Researcher: The target is a DUF642 domain-containing protein from a flowering plant, possibly a single domain of it. The binder is a nanobody, numbered sequentially along its chain.

Target: MFFAVAHSVHALRLGNEASISQYVPVKNGSLYSLTFGSSRTCAQDEVLRAPHFGDLPLQTLYSSDGGDTYAWAFRATSNVAKVIFHNIGIHEDPACGPLLDVVAIKELYPPLPTRVKR

Starting nanobody: QVQLVETGGGLVQAGGSLRLSCVASGGTFIILYAGWFRQAPGKERDFVAGIFWGVDRTYYQDSVKGRFTISRDNAKNTVYLQMNSLKPEDTAVYYCKAIVVNIENVDDQRAVWGRGTLVTVSS

The two are predicted to dock like this:
């Protein structure tokens, strides 16, 4: 049974061993954020393999309050970032698996330093 | 180093409004995520609302959806919670949380909490 998370009309559920991936153009040397939401759909343990987080155990069962939120900053080391999410599990019920909210990669610009007036 | 300071709490009658502010300061940093949590007496701290800084995507607990609005001001490193149609059950200490990153050392990413601001809604 699947419901949209609070701020996403459509959440993506990853079935057994399923992956979603995308190559995202980035500026080499620039700072970026990766943000996403995720929750488990069943009572059993569910693990999401996520960029920068590794194998992420999901604690929160999907509900109308949404799931857990994740944010990580990274500095690009090339002109492309490969973003992969993977359900590493094999669940007995094939309808189980992590829900993945809208994934976003956004360039970060540090704010200008605040000067102390003299 | 990074500190969060909440302001805007107080006593208000049911049906009233309050606006909470949370100002982040101290050092050179970028906010990735900020949110509001609340703790009523004898209860655990509960999520209220959150915002991803870069994409302005917002999340709300169901009980506050439609009544509360989270927003941010990048230039001021400030997150706001506009609370409308307040109910006695909204009475709690409201805490600000942010995930921050040191722009000189990206591996230095951590969660920071404020000290809280009390909101009391009388009937």
């Amino acid at each position: 049974m699947f419901f949209a998370v609070a701020h996403s009309v459509h959440a993506l559920r990853l079935g057994n061993e399923a992956s979603i991936s995308q190559y995202v153009p980035v500026k080499n040397g620039s700072l970026y954020s990766l943000t996403f939401g995720s929750s488990r759909t069943c009572a059993q343990d569910e693990v999401l393999r996520a960029p920068h987080f590794g194998d992420l155990p999901l604690q929160t069962l999907y509900s109308s309050d949404g799931g857990d939120t994740y944010a990580w900053a990274f500095r690009a080391t090339s002109n492309v970032a490969k973003v992969i999410f993977h359900n590493i599990g094999i669940h007995e019920d094939p309808a189980c698996g992590p829900l993945l909210d809208v994934v976003a990669i956004k360039e970060l610009y540090p704010p200008l330093p605040t000067r102390v007036k003299r | 180093q990074v500190q969060l300071v909440e302001t805007g709490g107080g006593l208000v009658q049911a049906g009233g409004s309050l606006r909470l502010s949370c100002v982040a300061s101290g050092g050179t940093f970028i906010i990735l995520y900020a949110g509001w949590f609340r703790q009523a007496p004898g209860k655990e701290r509960d999520f209220v609302a959150g915002i991803f800084w870069g994409v302005d995507r917002t999340y709300y607990q169901d009980s506050v959806k439609g009544r509360f609005t989270i927003s941010r001001d990048n230039a001021k490193n400030t997150v706001y919670l506009q609370m409308n149609s307040l109910k006695p059950e909204d009475t709690a200490v409201y805490y600000c949380k942010a995930i921050v990153v040191n722009i000189e050392n990206v591996d230095d990413q951590r969660a920071v909490w404020g000290r809280g601001t009390l909101v009391t809604v009388s009937s």

What is the site like?

Modeller: It is a face of strands and neighbouring loops, including the target's Thr35, the stretch from Thr69 to Ala73, Lys106 and Leu108. Every structure and outcome here is a computer prediction, not a measurement.

Researcher: The first round is p.Arg57Leu + p.Ile103Val. In CDR2, Arg57 rests on the target's Val102. In CDR3, Ile103 meets the target's Pro110 and makes a backbone hydrogen bond to its Arg75.

Modeller: The pair scores below the starting design, which stays the running best. No reliable binding arrangement emerges, and neither substitution can be blamed individually.

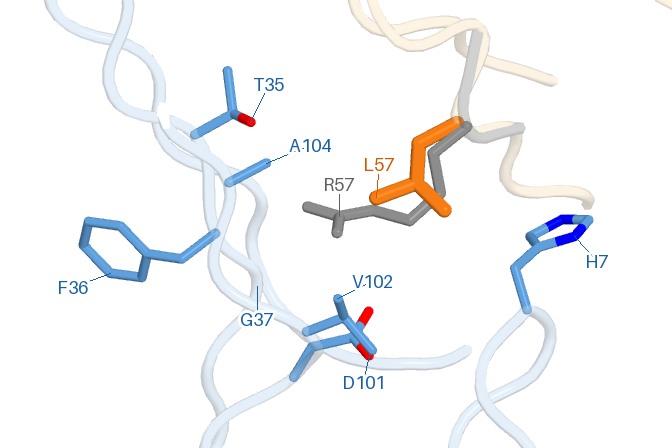
The p.Arg57Leu variant laid onto the earlier pose near target Thr35 and Val102, with the old side chain gray, the new one orange and target residues blue. These views use one predicted model apiece and draw its polar contacts as dashes; the text goes by what most predictions agree on, which may be fewer bonds.

Researcher: What about p.Phe52His? This CDR2 ring lies against the target's Thr35, Thr69 and Tyr70.

Modeller: It scores below the running best, and the nanobody's placement becomes uncertain. Histidine's more polar ring may be harder to bury there.

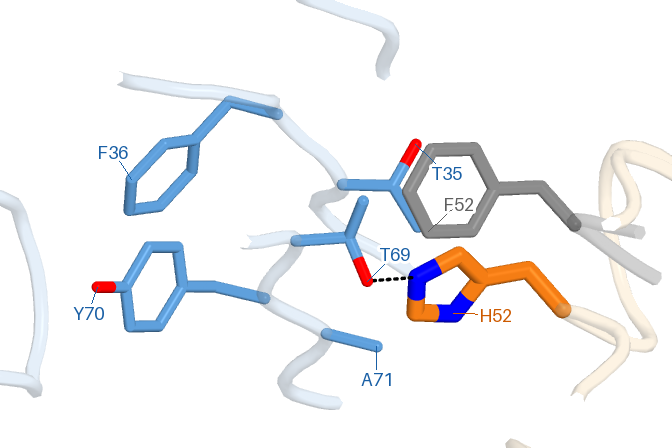
Position 52 with p.Phe52His, beside target Thr35, Thr69 and Tyr70.

Researcher: Also in CDR2, Gly54 only grazes the target's Lys106. How does p.Gly54Val fare?

Modeller: It scores above the start and becomes the running best. The pose shifts, and valine contacts the target's Lys106 and Leu108. It probably supplies nonpolar surface that glycine lacks, suiting both leucine and the hydrocarbon stem of lysine.

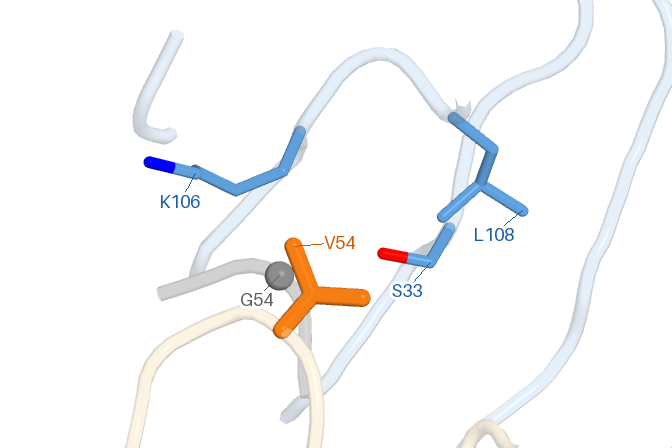
The p.Gly54Val substitution near target Lys106 and Leu108.

Researcher: Next is p.Phe52Val, with the ring now touching the target's Thr35, Phe36, Thr69 and Tyr70.

Modeller: That scores about level, so Phe52 stays. Valine reaches only the target's Thr35, while the binder's Val55 loses target Lys106 and its Tyr59 loses target Thr69. The contacts don't explain why this costs so little, but a ring appears dispensable.

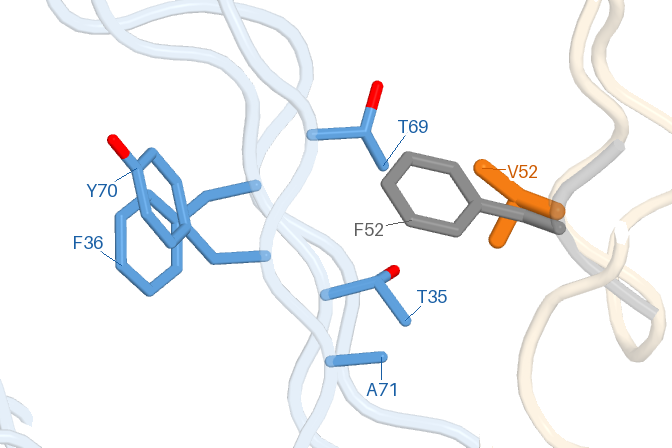
A view of p.Phe52Val with target Thr35, Phe36, Thr69 and Tyr70.

Researcher: And p.Phe52Leu + p.Val54Leu? Phe52 has those same partners, and Val54 sits against the target's Lys106 and Leu108.

Modeller: Together they score below the running best, with no dependable pose. Both positions remain hydrophobic, so shape may matter, though the cause could lie at either.

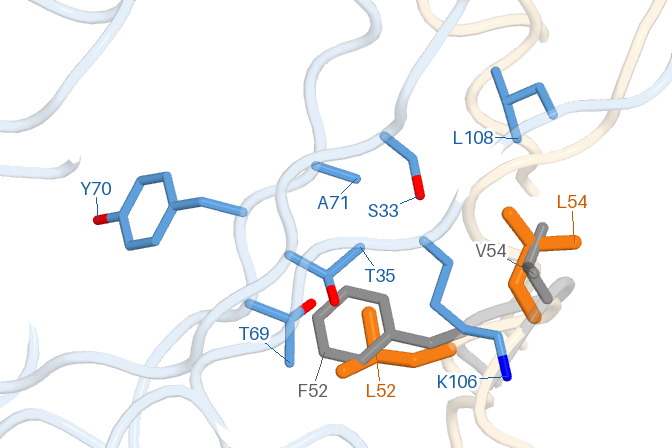
The p.Phe52Leu + p.Val54Leu pair among target Thr35, Tyr70, Lys106 and Leu108.

Researcher: In CDR3, Gln109 lies against the target's Trp72 and Ala73 and hydrogen-bonds to the Ala73 backbone. What does p.Gln109Trp do?

Modeller: It scores far below the running best, and the complex cannot be placed with confidence. Tryptophan likely cannot reproduce the amide's hydrogen bond, and its bulk may add crowding.

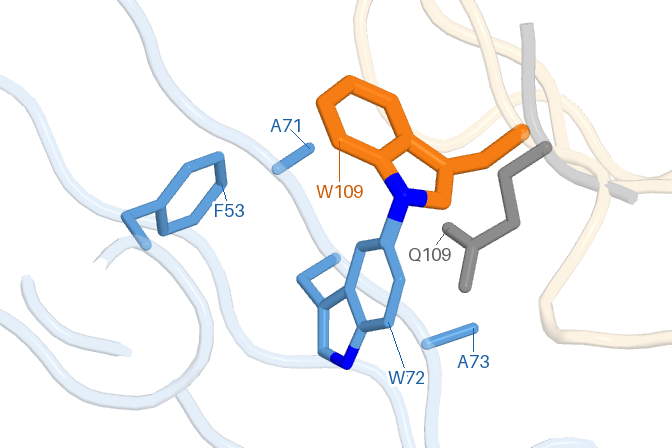
Position 109 with p.Gln109Trp, near target Trp72 and Ala73.

Researcher: In CDR1, Leu32 touches the target's Ala71, Trp72, Ala73 and Leu108. How about p.Leu32Arg?

Modeller: This too lands far below, without a trustworthy pose. A long, charged side chain presumably fits poorly in that nonpolar patch, where nothing obvious offsets its loss of water.

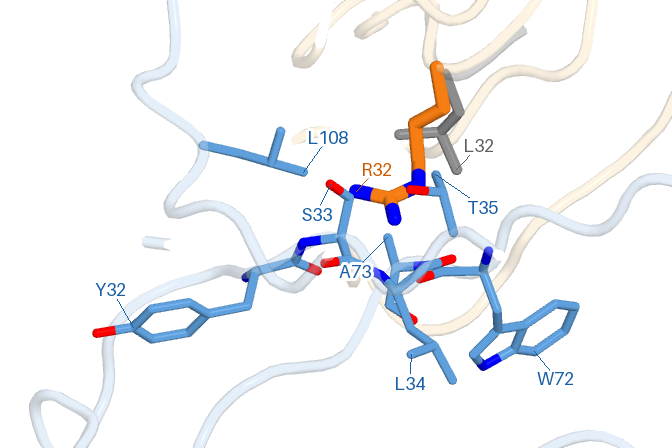
The p.Leu32Arg variant laid onto the earlier pose, near target Trp72, Ala73 and Leu108.

Researcher: Now p.Ile99Gln + p.Ile103Val, both in CDR3. Ile99 brushes the target's Ala71, and Ile103 contacts its Pro110 and Pro111.

Modeller: The combination scores above the running best, and both substitutions carry forward. Gln99 lightly touches the target's Ala71 and Trp72, while Val103 keeps only Pro110. These contacts don't account for the gain. Val103 also appeared in the losing first round, so neither change earns separate credit.

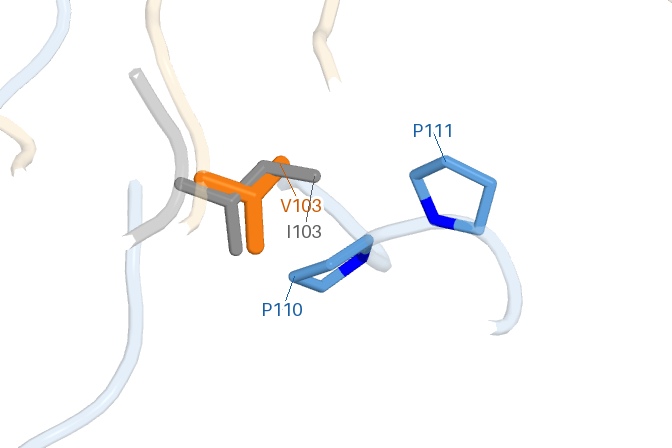
The p.Ile103Val substitution beside target Pro110 and Pro111.

Researcher: What about p.Gln109Met? The glutamine still meets the target's Trp72 and Ala73, with its bond to the backbone.

Modeller: Methionine scores below the running best. It retains both neighbours but loses the hydrogen bond. Since it is close to glutamine in size, this suggests the amide itself matters, consistent with the tryptophan result.

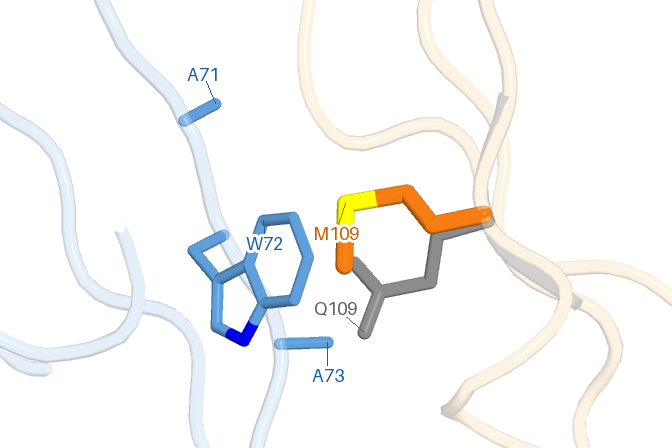
A view of p.Gln109Met with target Ala71, Trp72 and Ala73.

Researcher: How does p.Phe52His fare in this background, where Phe52 contacts the target's Thr35, Thr69 and Tyr70?

Modeller: Again it scores below the running best. Histidine holds only the target's Thr35, although the binder's Gln99 gains a hydrogen bond to the target's Ala71 backbone and its Val106 reaches target Ala73. Valine had equally little contact and held level, so polarity is a likelier problem than lost coverage.

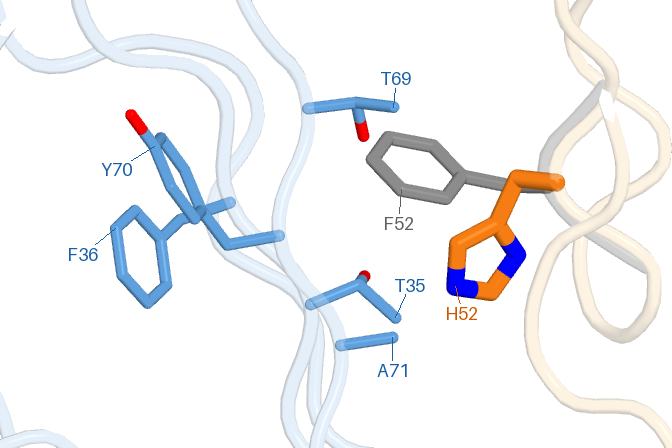
The p.Phe52His substitution near target Thr35, Thr69 and Tyr70.

Researcher: Next is p.Val54Met, at the valine resting on the target's Lys106 and Leu108.

Modeller: The two score about the same, and valine stays. Methionine keeps both partners, and the binder's Val106 picks up target Ala73. Extra length seems to add little once this surface is covered.

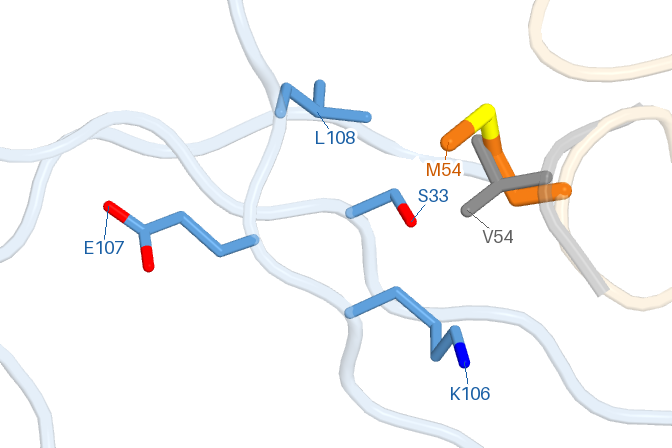
Position 54 with p.Val54Met, beside target Lys106 and Leu108.

Researcher: And p.Thr28Ile? This CDR1 threonine touches the target's Pro113.

Modeller: It scores on a par with the running best and is not kept. Isoleucine meets the target's Pro111 instead, and the binder's Val106 again reaches target Ala73. Trading one proline for another may simply be an even exchange.

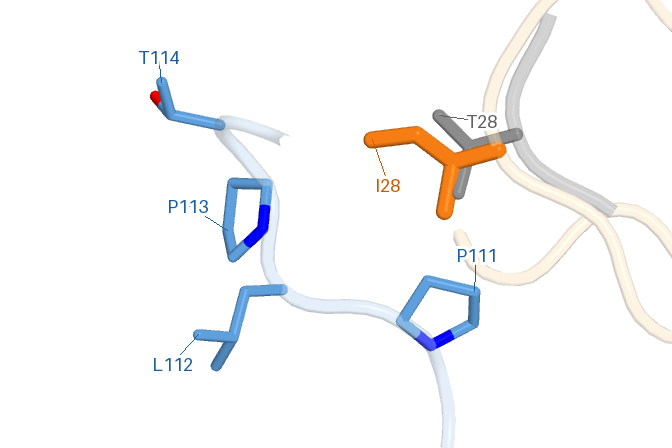
The p.Thr28Ile substitution near target Pro111 and Pro113.

Researcher: Then p.Leu32Val + p.Val106Tyr. Leu32 covers the target's Ala71, Trp72 and Ala73, and Val106 in CDR3 touches its Leu31.

Modeller: That pair scores below the running best. Tyr106 keeps the target's Leu31 and adds contact and a hydrogen bond with its Arg75, and the binder's Gln99 bonds to the target's Ala71 backbone. But Val32 retains only target Ala71, and Val103 loses target Pro110. Lost nonpolar contact may outweigh the new bonds, though the two effects aren't separated.

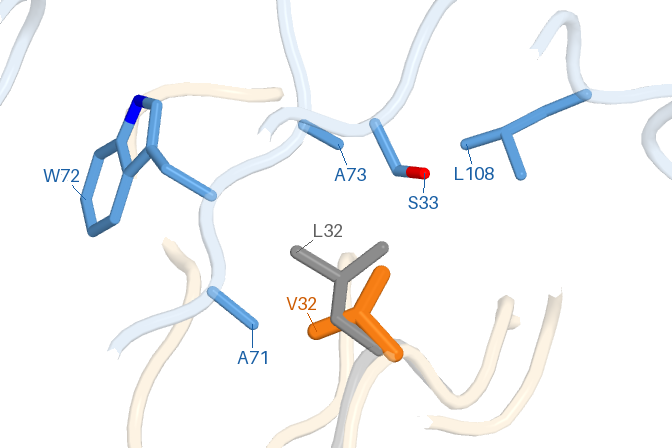
A view of p.Leu32Val with target Ala71, Trp72 and Ala73.

Researcher: In CDR1, Tyr33 contacts the target's Thr69. What comes of p.Tyr33Leu?

Modeller: Leucine scores above the running best and is adopted. It touches the target's Thr69, Tyr70 and Ala71. The smaller, branched side chain may settle against this strand more easily than a rigid ring.

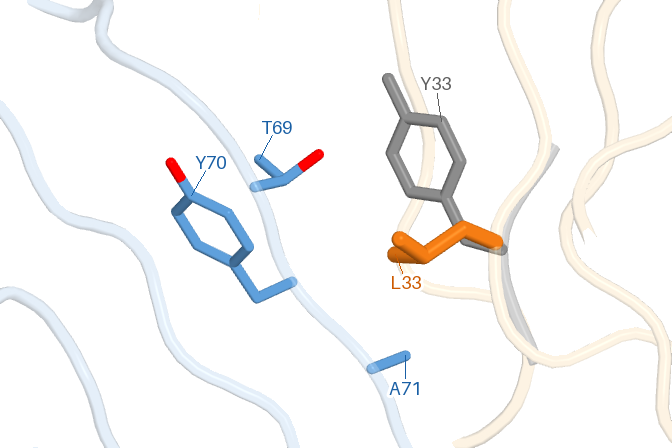
The p.Tyr33Leu substitution along target Thr69, Tyr70 and Ala71.

Researcher: What about p.Ala111Phe, at a CDR3 position with no consistent target contact?

Modeller: It scores above the running best and takes its place. Phenylalanine makes no lasting contact either. However, the binder's Gln99 now lies against the target's Ala71 and hydrogen-bonds to its backbone, while Leu33 loses target Tyr70. The ring may help indirectly by supporting the loop, though that bond also appeared in losing variants and cannot be the whole explanation.

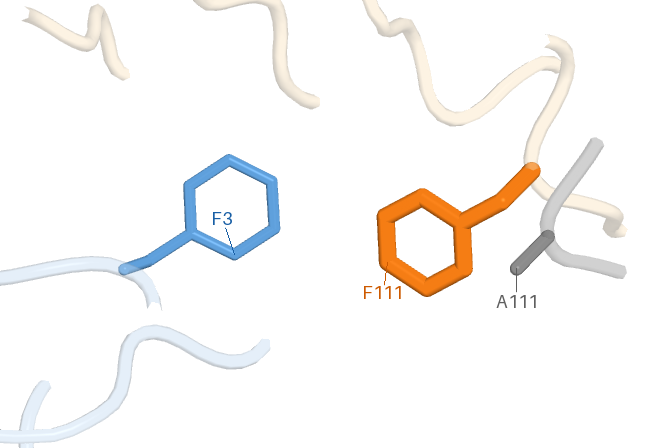
Position 111 with p.Ala111Phe, shown with target Phe3.

Researcher: Next is p.Gln99Asn, changing the glutamine that contacts the target's Ala71 and bonds to its backbone.

Modeller: Asparagine scores below the running best. It only skims the target's Ala71 and the bond is gone, although the binder's Leu33 regains target Tyr70. One methylene shorter, the amide probably cannot reach.

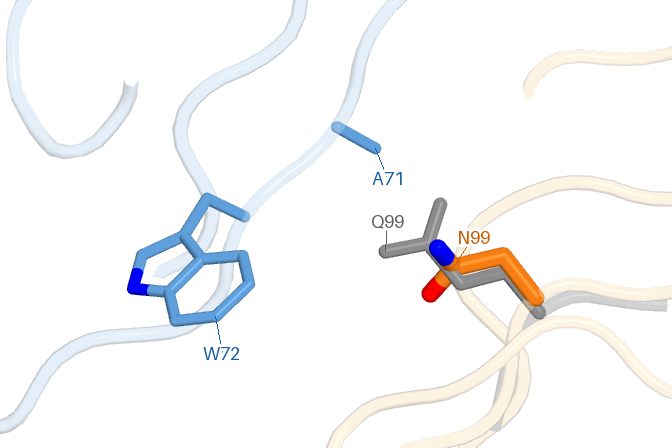
The p.Gln99Asn substitution near target Ala71 and Trp72.

Researcher: And p.Phe111Trp, where the phenylalanine has no regular partner on the target?

Modeller: It scores much the same, so Phe111 remains. Tryptophan grazes the target's Phe2, and the binder's Leu33 recovers target Tyr70. Either aromatic ring seems to serve, which fits an indirect role.

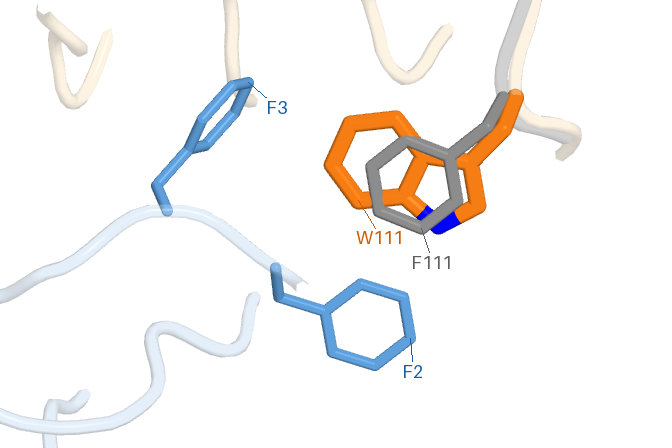
A view of p.Phe111Trp with target Phe2 and Phe3.

Researcher: How about p.Gln99Asn + p.Glu104Asp? Gln99 touches and bonds to the target's Ala71, while Glu104 in CDR3 has no stable contact.

Modeller: The pair scores below the running best. Neither new residue holds onto the target, though the binder's Leu33 again meets target Tyr70. Shortening Gln99 was unfavorable alone and could explain this, leaving the effect of Asp104 unclear.

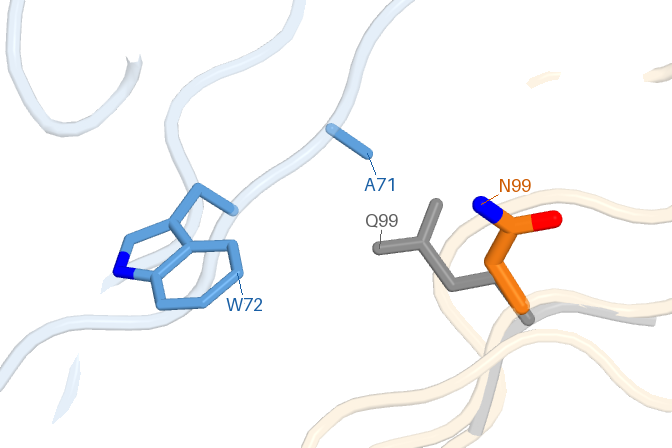
Position 99 with p.Gln99Asn, beside target Ala71 and Trp72.

Researcher: Which design comes out best overall?

Modeller: The one carrying p.Tyr33Leu + p.Gly54Val + p.Ile99Gln + p.Ile103Val + p.Ala111Phe. It scores far above the start and has a confidently predicted interface.

Its sequence is: QVQLVETGGGLVQAGGSLRLSCVASGGTFIILLAGWFRQAPGKERDFVAGIFWVVDRTYYQDSVKGRFTISRDNAKNTVYLQMNSLKPEDTAVYYCKAQVVNVENVDDQRFVWGRGTLVTVSS

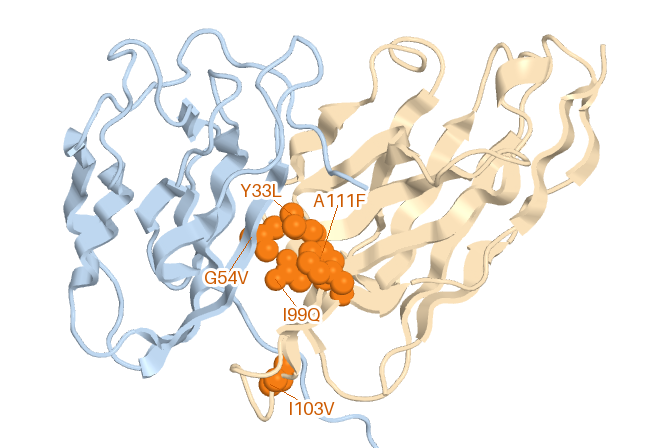
The whole final complex, with the target pale blue, the binder pale orange and side chains that differ from the start as orange spheres.

Researcher: So what does this target want from a binder?

Modeller: The predictions favor nonpolar cover and well-placed amides along the target's Ala71 to Ala73 strand. On the binder, that means leucines at 32 and 33, with glutamines at 99 and 109 hydrogen-bonding to the target's backbone.

In CDR2, they favor valine or methionine at 54, against the target's Lys106 and Leu108, and phenylalanine or valine at 52, near its Thr35. In CDR3, an aromatic residue at 111 is favored despite little direct contact. The binder's Val103 meets the target's Pro110 and Pro111, and its Tyr59 and Asp62 hydrogen-bond to target Thr69 and Ser64, but their individual contributions are untested.

The predictions argue against arginine at binder position 32, histidine at 52, the shorter asparagine at 99, and tryptophan or methionine at 109. Simply adding hydrophobic character is not enough either, since paired leucines at 52 and 54 are also disfavored.